The target is a DUF6291 domain-containing protein from Oscillospiraceae.

Target sequence: MNNPKRGFVIYFDNYPMLLEMPPEQRGLLFTALIQYADGRWRGDVTDPEEILVRWPSMGPQAQMGFRFMASAVDRDTQRWLLRRQAGERRRQQAREEGQSSKIHGSTVPCARAEPPDNHYSTDLEQTRRLVERIRSGGEETHGAI

Starting binder: SSAKALKKAAQSFGKFGQPMIKQMYRMLEEEEDDDDDDDDDDEENKKFRKKLRKMAQQMLKMHEEMLDEAEKAAAEEKAEKKN

The two are predicted to dock like this:
């Protein structure tokens, strides 16, 4: 274990959500996220609720923001672990073959196509309807989408 | 009054939830573009998408419950004034 994970992701799109909470709550949220992200890659925690019980001063908004942002940390951490495991297996294969590991030298094709109109599109429409329900009294079109 | 405070809290919760759900929607779109070279990512992406949808549903449920609580408190205040 010679290369620890050095950080976690925060998205620019987190900003509008964070503005709806007091600065004190943002500080609690940020510190709790560091604890969660650091524990997650080490295997010390696997459930965001294990961190939340340590932070009784977090209000309901900060708790929900934490759970949401922790889901992105989960995905980021899992991808990091899988890539590290794949690298270790390649190095082990190279030692068994008596050669230095030769990386796949091929260029990764860029396959950015429009998503197909299938099951995934239906899930997005359901999420969009949920956003519209939360707005149900408002209605200004450009503020909610 | 306590009913007025509850209604205000429900409105504030809705304002917080809108940008969060909008980000969830955008992240679902981004997942289609970035995950084209890992077979193991299909299961992690399905789990991630399920979590996002479940959180959006939970936020809607919480918002509706806060509004119902405020309406119940308003009805109780009105009933107490009639006695």
């Amino acid at each position: 274990m010679n290369n620890p994970k050095r950080g976690f992701v925060i998205y620019f799109d987190n900003y509008p959500m964070l503005l709806e909470m007091p600065p004190e709550q943002r500080g609690l949220l940020f510190t709790a996220l560091i604890q969660y992200a650091d524990g997650r890659w080490r295997g010390d925690v696997t459930d965001p609720e294990e961190i939340l019980v340590r932070w009784p001063s977090m209000g309901p908004q900060a708790q929900m923001g934490f759970r949401f942002m922790a889901s992105a940390v989960d995905r980021d951490t899992q991808r990091w672990l899988l890539r590290r495991q794949a690298g270790e297996r390649r190095r082990q294969q190279a030692r068994e073959e008596g050669q230095s590991s030769k990386i796949h030298g091929s260029t990764v094709p860029c396959a950015r196509a429009e998503p197909p109109d299938n099951h995934y599109s239906t899930d997005l429409e359901q999420t969009r309807r949920l956003v519209e329900r939360i707005r149900s009294g408002g209605e200004e079109t450009h503020g909610a989408i | 009054s306590s009913a007025k405070a509850l209604k205000k809290a429900a409105q504030s919760f809705g304002k917080f939830g809108q940008p969060m759900i909008k980000q969830m929607y955008r992240m679902l779109e981004e997942e289609e573009d970035d995950d084209d070279d890992d077979d193991d990512d299909d299961e992690e992406n399905k789990k991630f998408r399920k979590k996002l949808r479940k959180m959006a549903q939970q936020m809607l449920k919480m918002h509706e419950e806060m509004l119902d609580e405020a309406e119940k408190a308003a009805a109780e205040e009105k009933a107490e004034k009639k006695n």

Every structure and every effect on binding described here is computed rather than measured.

Q: The first mutant swaps Q to N at position 23, in the binder's first helix. What does the shorter amide do?

A: Predicted affinity falls sharply. Binder Q23 rests against target D13, N14 and F68 and hydrogen-bonds to N14, whereas the mutant cannot be placed reliably. Losing a methylene may leave the amide short of its partner in this setting. The starting binder remains the working design.

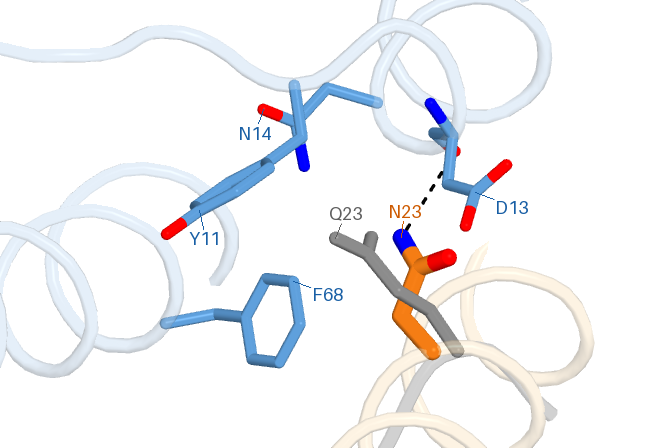
Q to N at position 23, with the old side chain gray, the new one orange, and target Y11, D13, N14 and F68 blue. Throughout, dashed lines are the polar contacts of just the one model drawn; the text goes by what most predictions agree on, which may be fewer bonds.

Q: What follows from M to I at position 55, in the second helix?

A: The modelled interaction gets much stronger, and this becomes the working design. Like methionine, isoleucine lies against target R67 and F68, but the pose shifts: binder F13 gains target P60 and Q61, and binder K51 gains target S71. The stiffer, branched side chain may seat both helices better.

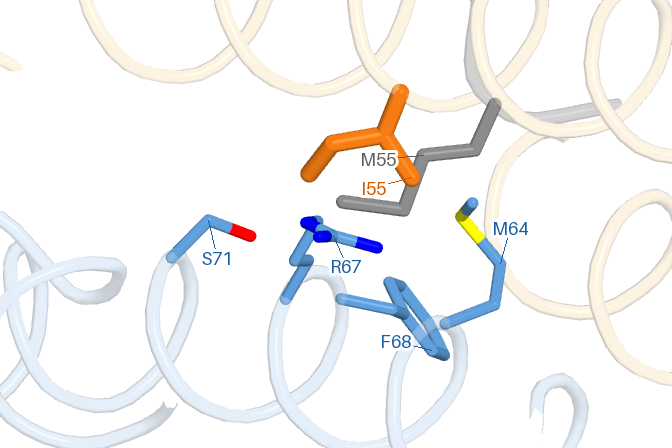
M to I at position 55, beside target M64, R67, F68 and S71.

Q: How does the binder fare with F to L at position 13 and D to S at position 40?

A: The pair is strongly disfavored by the calculation and is dropped. Binder F13 had covered target P60, Q61 and M64, while binder D40 only grazed target L82. No dependable pose remains. Losing the aromatic surface is the likelier cause, though neither swap is tested alone.

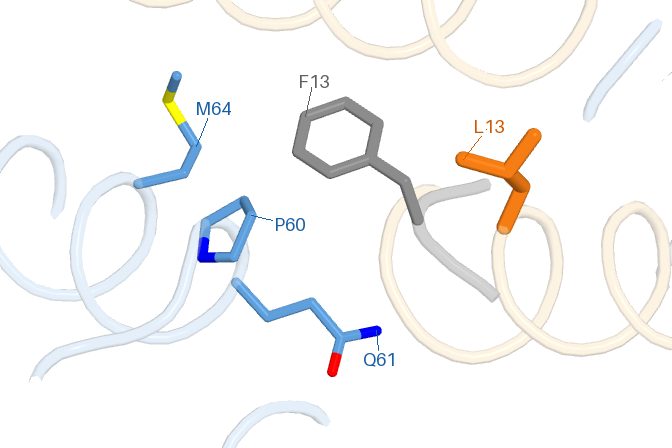
F to L at position 13, with target P60, Q61 and M64.

Q: Take K to F at position 15, K to W at position 22 and L to F at position 67. What do three added aromatics do?

A: This mutant underperforms badly in silico and is set aside. Binder K15 had leaned on target E20, while binder K22 and L67 had no lasting partner. A ring may suit that acidic neighbor less than lysine does, but the new placement is too uncertain to single out a swap.

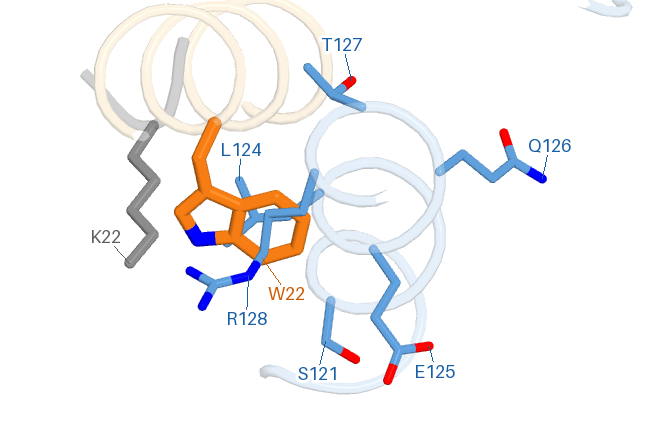
K to W at position 22, overlaid on the earlier pose near target S121 and L124 through R128.

Q: What is the effect of G to T at position 14, in the first helix?

A: Predicted affinity falls steeply, so glycine stays. Glycine had no regular contact, and threonine reaches target I134. As the binder moves, its I21 gains target V131 and its Y25 hydrogen-bonds to target R128, while its F16 leaves target M64. The added bulk may force a poorer overall fit despite the new contacts.

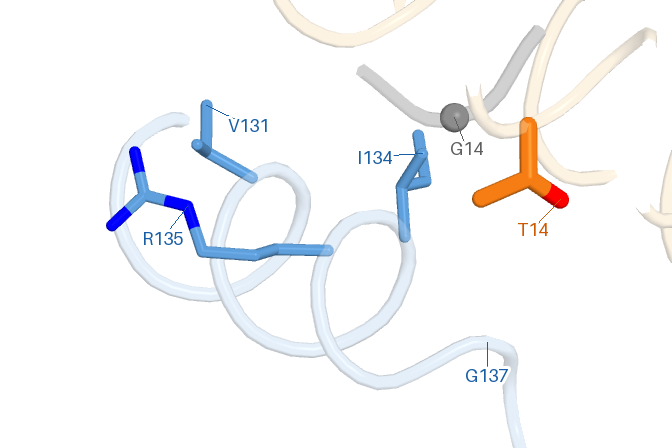
G to T at position 14, near target V131, I134, R135 and G137.

Q: Does K to R at position 46, in the second helix, change anything?

A: The swap is predicted to be tolerated, with no real gain, and is not kept. Neither side chain holds on to the target. The pose shifts and binder F16 again leaves target M64, so that loss alone probably does not explain the previous result.

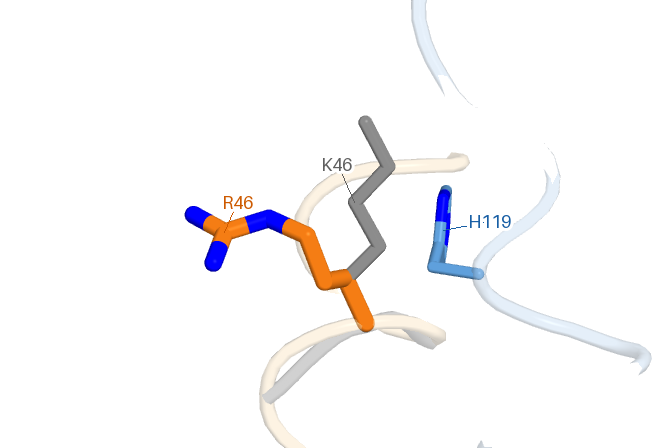
K to R at position 46, with the old binder overlaid on the new pose near target H119.

Q: What about F to S at position 48 together with Q to R at position 58?

A: The modelled interaction gets far weaker, and both are discarded. Binder F48 had spread over target S71, A72 and R75, and binder Q58 had touched target M64. The mutant finds no convincing pose. Serine gives up a broad packing surface and arginine brings charge toward a methionine, so either could be responsible.

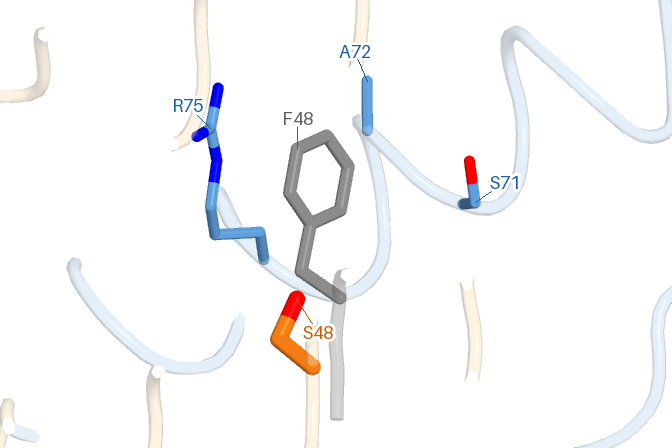
F to S at position 48, overlaid on the earlier pose with target S71, A72 and R75.

Q: A mutant combines S to H at position 12, E to A at position 29 and K to R at position 51. How does it compare?

A: It is predicted to be severely damaging, leaving the working design unchanged. Binder S12 had hydrogen-bonded to target Q61, and binder E29 had no steady partner. Binder K51 had touched target S71 and formed a salt bridge with D74, close to the target's positive R40. Larger residues may fit these polar sites poorly, but there is no trustworthy pose to check.

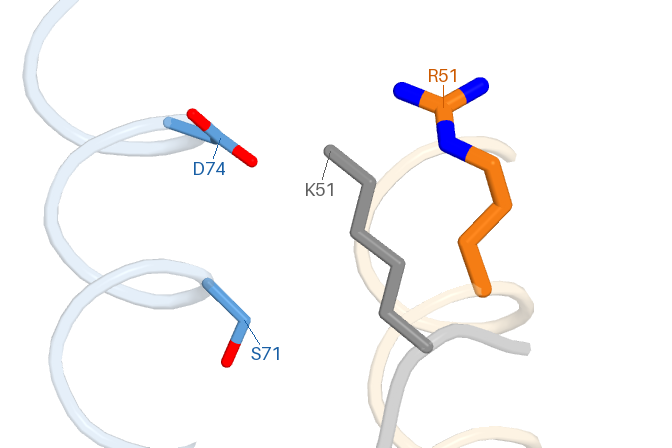
K to R at position 51, overlaid on the earlier pose with target S71 and D74.

Q: What results from E to Q at position 31, N to K at position 45 and K to R at position 46?

A: Predicted affinity rises, and all three enter the working design. Binder E31 had salt bridges to target R75 and R79, and binder N45 a hydrogen bond to R79. None of the new residues keeps a steady contact. Instead the pose shifts, and binder E44 trades target Q78 for a salt bridge with R79. That pairing may compensate, but the contacts do not clearly explain the gain.

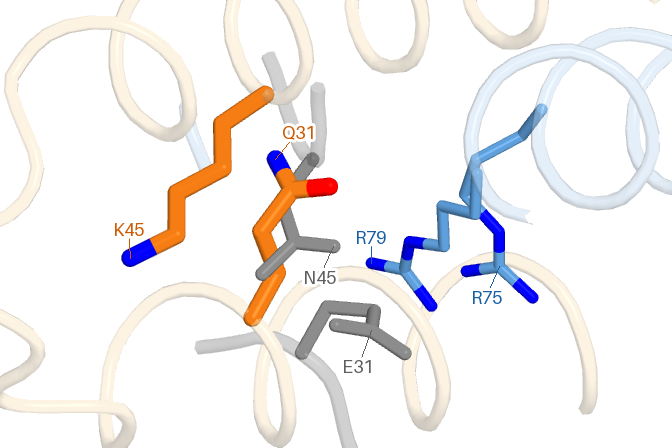
E to Q at position 31 and N to K at position 45, with target R75 and R79.

Q: How does Q to E at position 23 turn out?

A: The calculation heavily disfavors it, so glutamine stays. Its packing against target D13, N14 and F68 gives way to an unresolved pose. Glutamate is similar in size, but it cannot donate a side-chain hydrogen bond and is probably repelled by target D13.

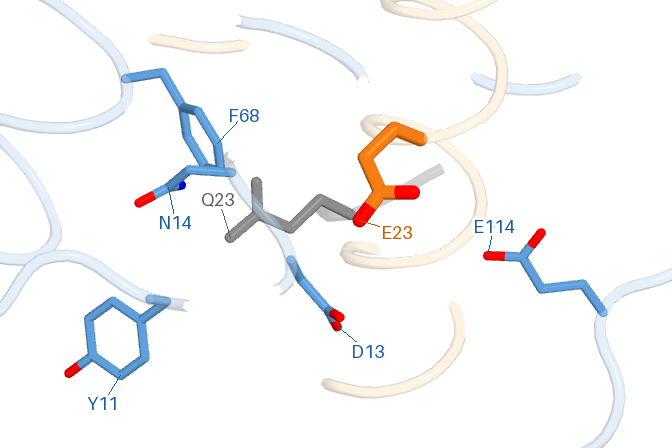
Q to E at position 23, overlaid on the earlier pose with target Y11, D13, N14 and F68.

Q: What happens with F to W at position 16 and A to Y at position 56?

A: Predicted affinity falls a long way, and neither swap is kept. Binder F16 had nestled among target M17, E20, M21, Q61 and M64, while binder A56 just brushed target I134. The mutant has no reliable placement. Crowding by either larger ring is a plausible reason.

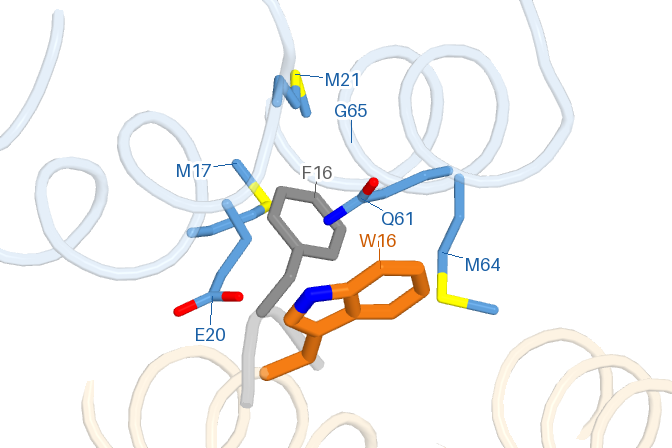
F to W at position 16, among target M17, E20, M21, Q61 and M64.

Q: What does F to D at position 48 do?

A: It greatly underperforms in silico, and phenylalanine stays. The ring had rested on target S71 and R75, and with aspartate no clear pose emerges. Although an acid could pair with arginine, this lone swap suggests that the site needs a broad packing surface, which also fits the earlier serine mutant.

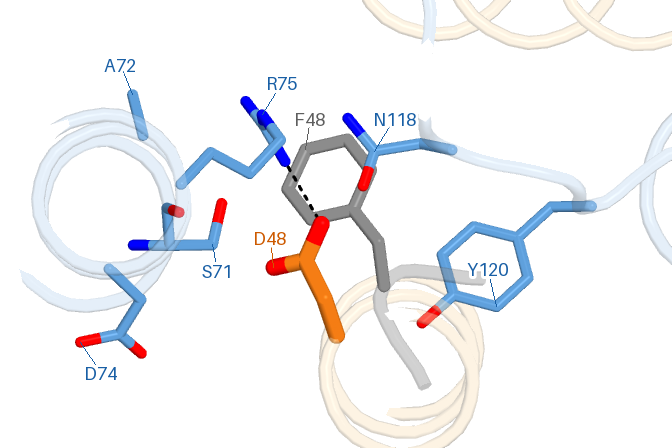
F to D at position 48, near target S71, A72, D74 and R75.

Q: Consider P to K at position 19 and E to K at position 32, both in the first helix. What is the outcome?

A: The modelled interaction gets stronger, and both swaps are carried forward. Binder K19 keeps proline's contacts with target P16 and M17 and adds E20. Binder K32 reaches target Y120, where glutamate had no regular partner. Removing a proline may also steady the helix, but the credit cannot be divided.

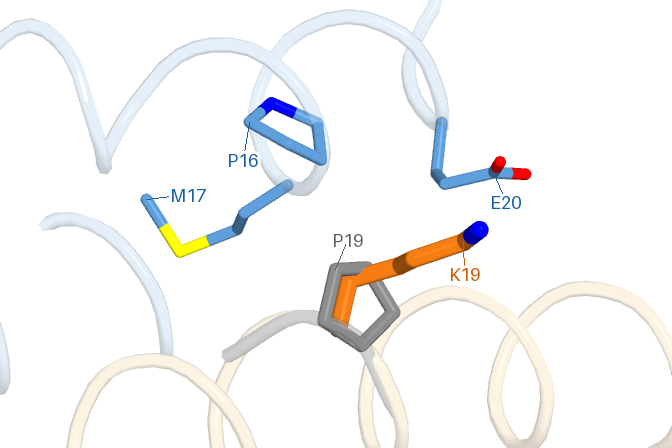
P to K at position 19, with the old binder overlaid on the new pose beside target P16, M17 and E20.

Q: How do K to R at position 15, Q to N at position 23 and Y to L at position 25 behave together?

A: Predicted affinity holds about level, and the working design stands. Binder R15 only skims target E20, where lysine had packed, and position 25 moves from target L124 to R133 and I134. Binder N23 keeps target D13 and F68 and hydrogen-bonds to both side chain and backbone of N14. In the shifted pose, binder S12 and Q18 gain hydrogen bonds, while binder F13 loses target M64. The predicted cost of asparagine in the first mutant thus seems to depend on the surrounding sequence.

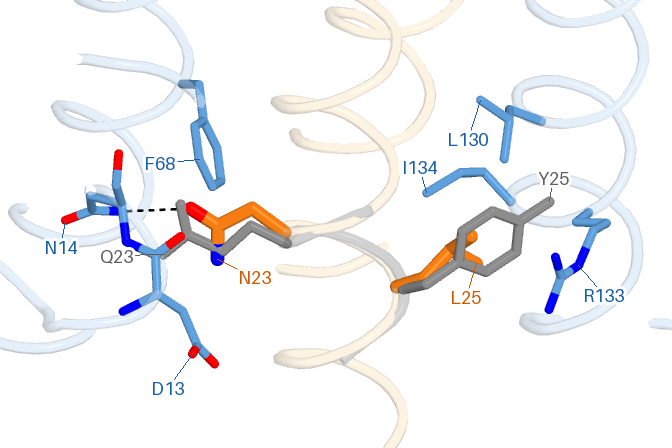
Q to N at position 23 and Y to L at position 25, with the old binder overlaid on the new pose near target D13, N14, F68, R133 and I134.

Q: What comes of D to E at position 41 and H to Q at position 63?

A: The calculation has no clear preference, so neither is adopted. Position 41 has no steady partner either way. Binder H63 had grazed target I134 and G138, whereas Q63 sits against I134 and hydrogen-bonds to its backbone. The pose shifts and binder L28 meets target L124, yet these additions bring no evident predicted benefit.

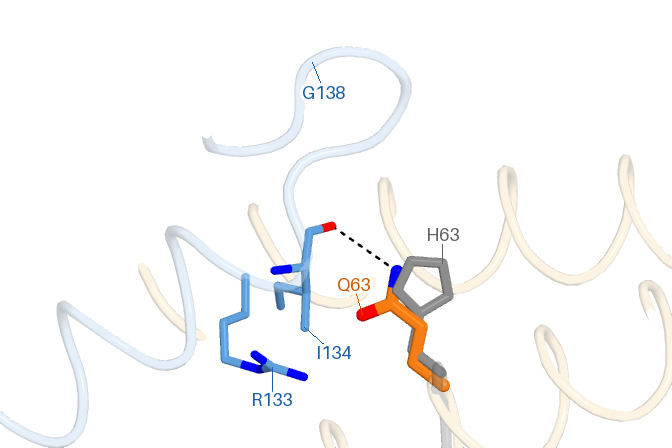
H to Q at position 63, with target R133, I134 and G138.

Q: Where do A to V at position 10 and R to K at position 26 leave the binder?

A: The modelled interaction is about as strong as before, and the swaps are not retained. Although the pose shifts, position 10 still lacks a regular contact, and binder K26 preserves arginine's salt bridge to target D13 while also packing against it. Either positive side chain appears to serve.

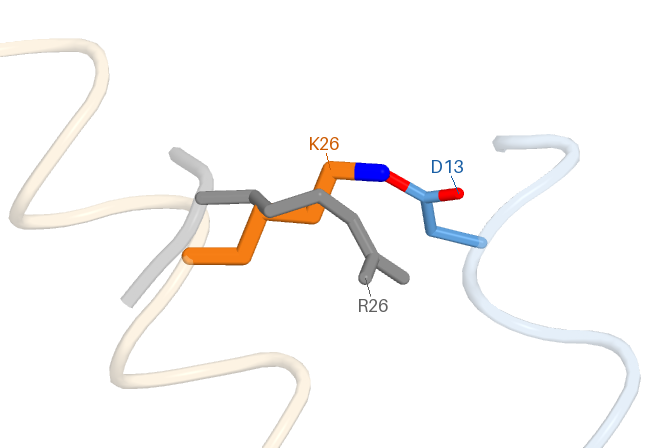
R to K at position 26, beside target D13.

The best design far outperforms the start in silico and has a confidently predicted interface. It carries P to K at position 19, E to Q at position 31, E to K at position 32, N to K at position 45, K to R at position 46 and M to I at position 55.

Final binder: SSAKALKKAAQSFGKFGQKMIKQMYRMLEEQKDDDDDDDDDDEEKRKFRKKLRKIAQQMLKMHEEMLDEAEKAAAEEKAEKKN

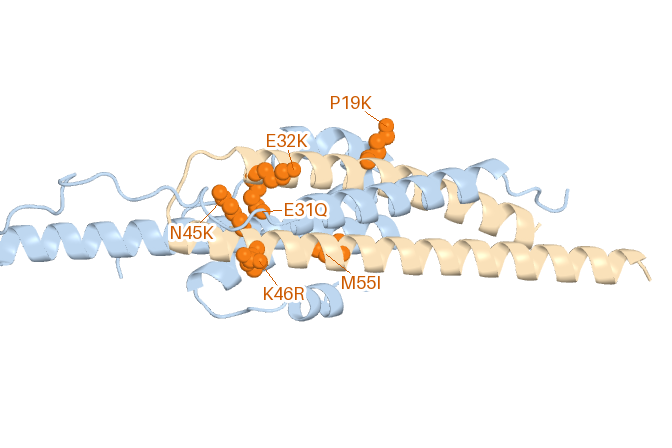
The whole final complex, with the target pale blue, the binder pale orange and the side chains changed from the start as orange spheres.

Against this target, the predictions favor a hydrophobic face over target M17, M21, M64 and F68, built from binder F13, F16, M20, M24, M27, L52, I55 and M62. Single swaps support branched isoleucine at position 55, a broad ring at 48 against target S71 and R75, and glycine rather than threonine at 14.

Around that face, they favor a neutral amide at binder position 23 for target N14, most dependably glutamine, and a positive residue at 26 for target D13. The best model also pairs binder S12 with target Q61, binder K51 with target D74 and binder E44 with target R79. Lysines at 19 and 32 are predicted to be advantageous together, as is the group of swaps at 31, 45 and 46.

The calculations argue against acids at binder positions 23 and 48. Less certainly, because the swaps came in groups, they discourage shrinking F13, enlarging S12 or F16, and adding aromatics around the rim. Extra contacts alone are a poor guide to higher predicted affinity.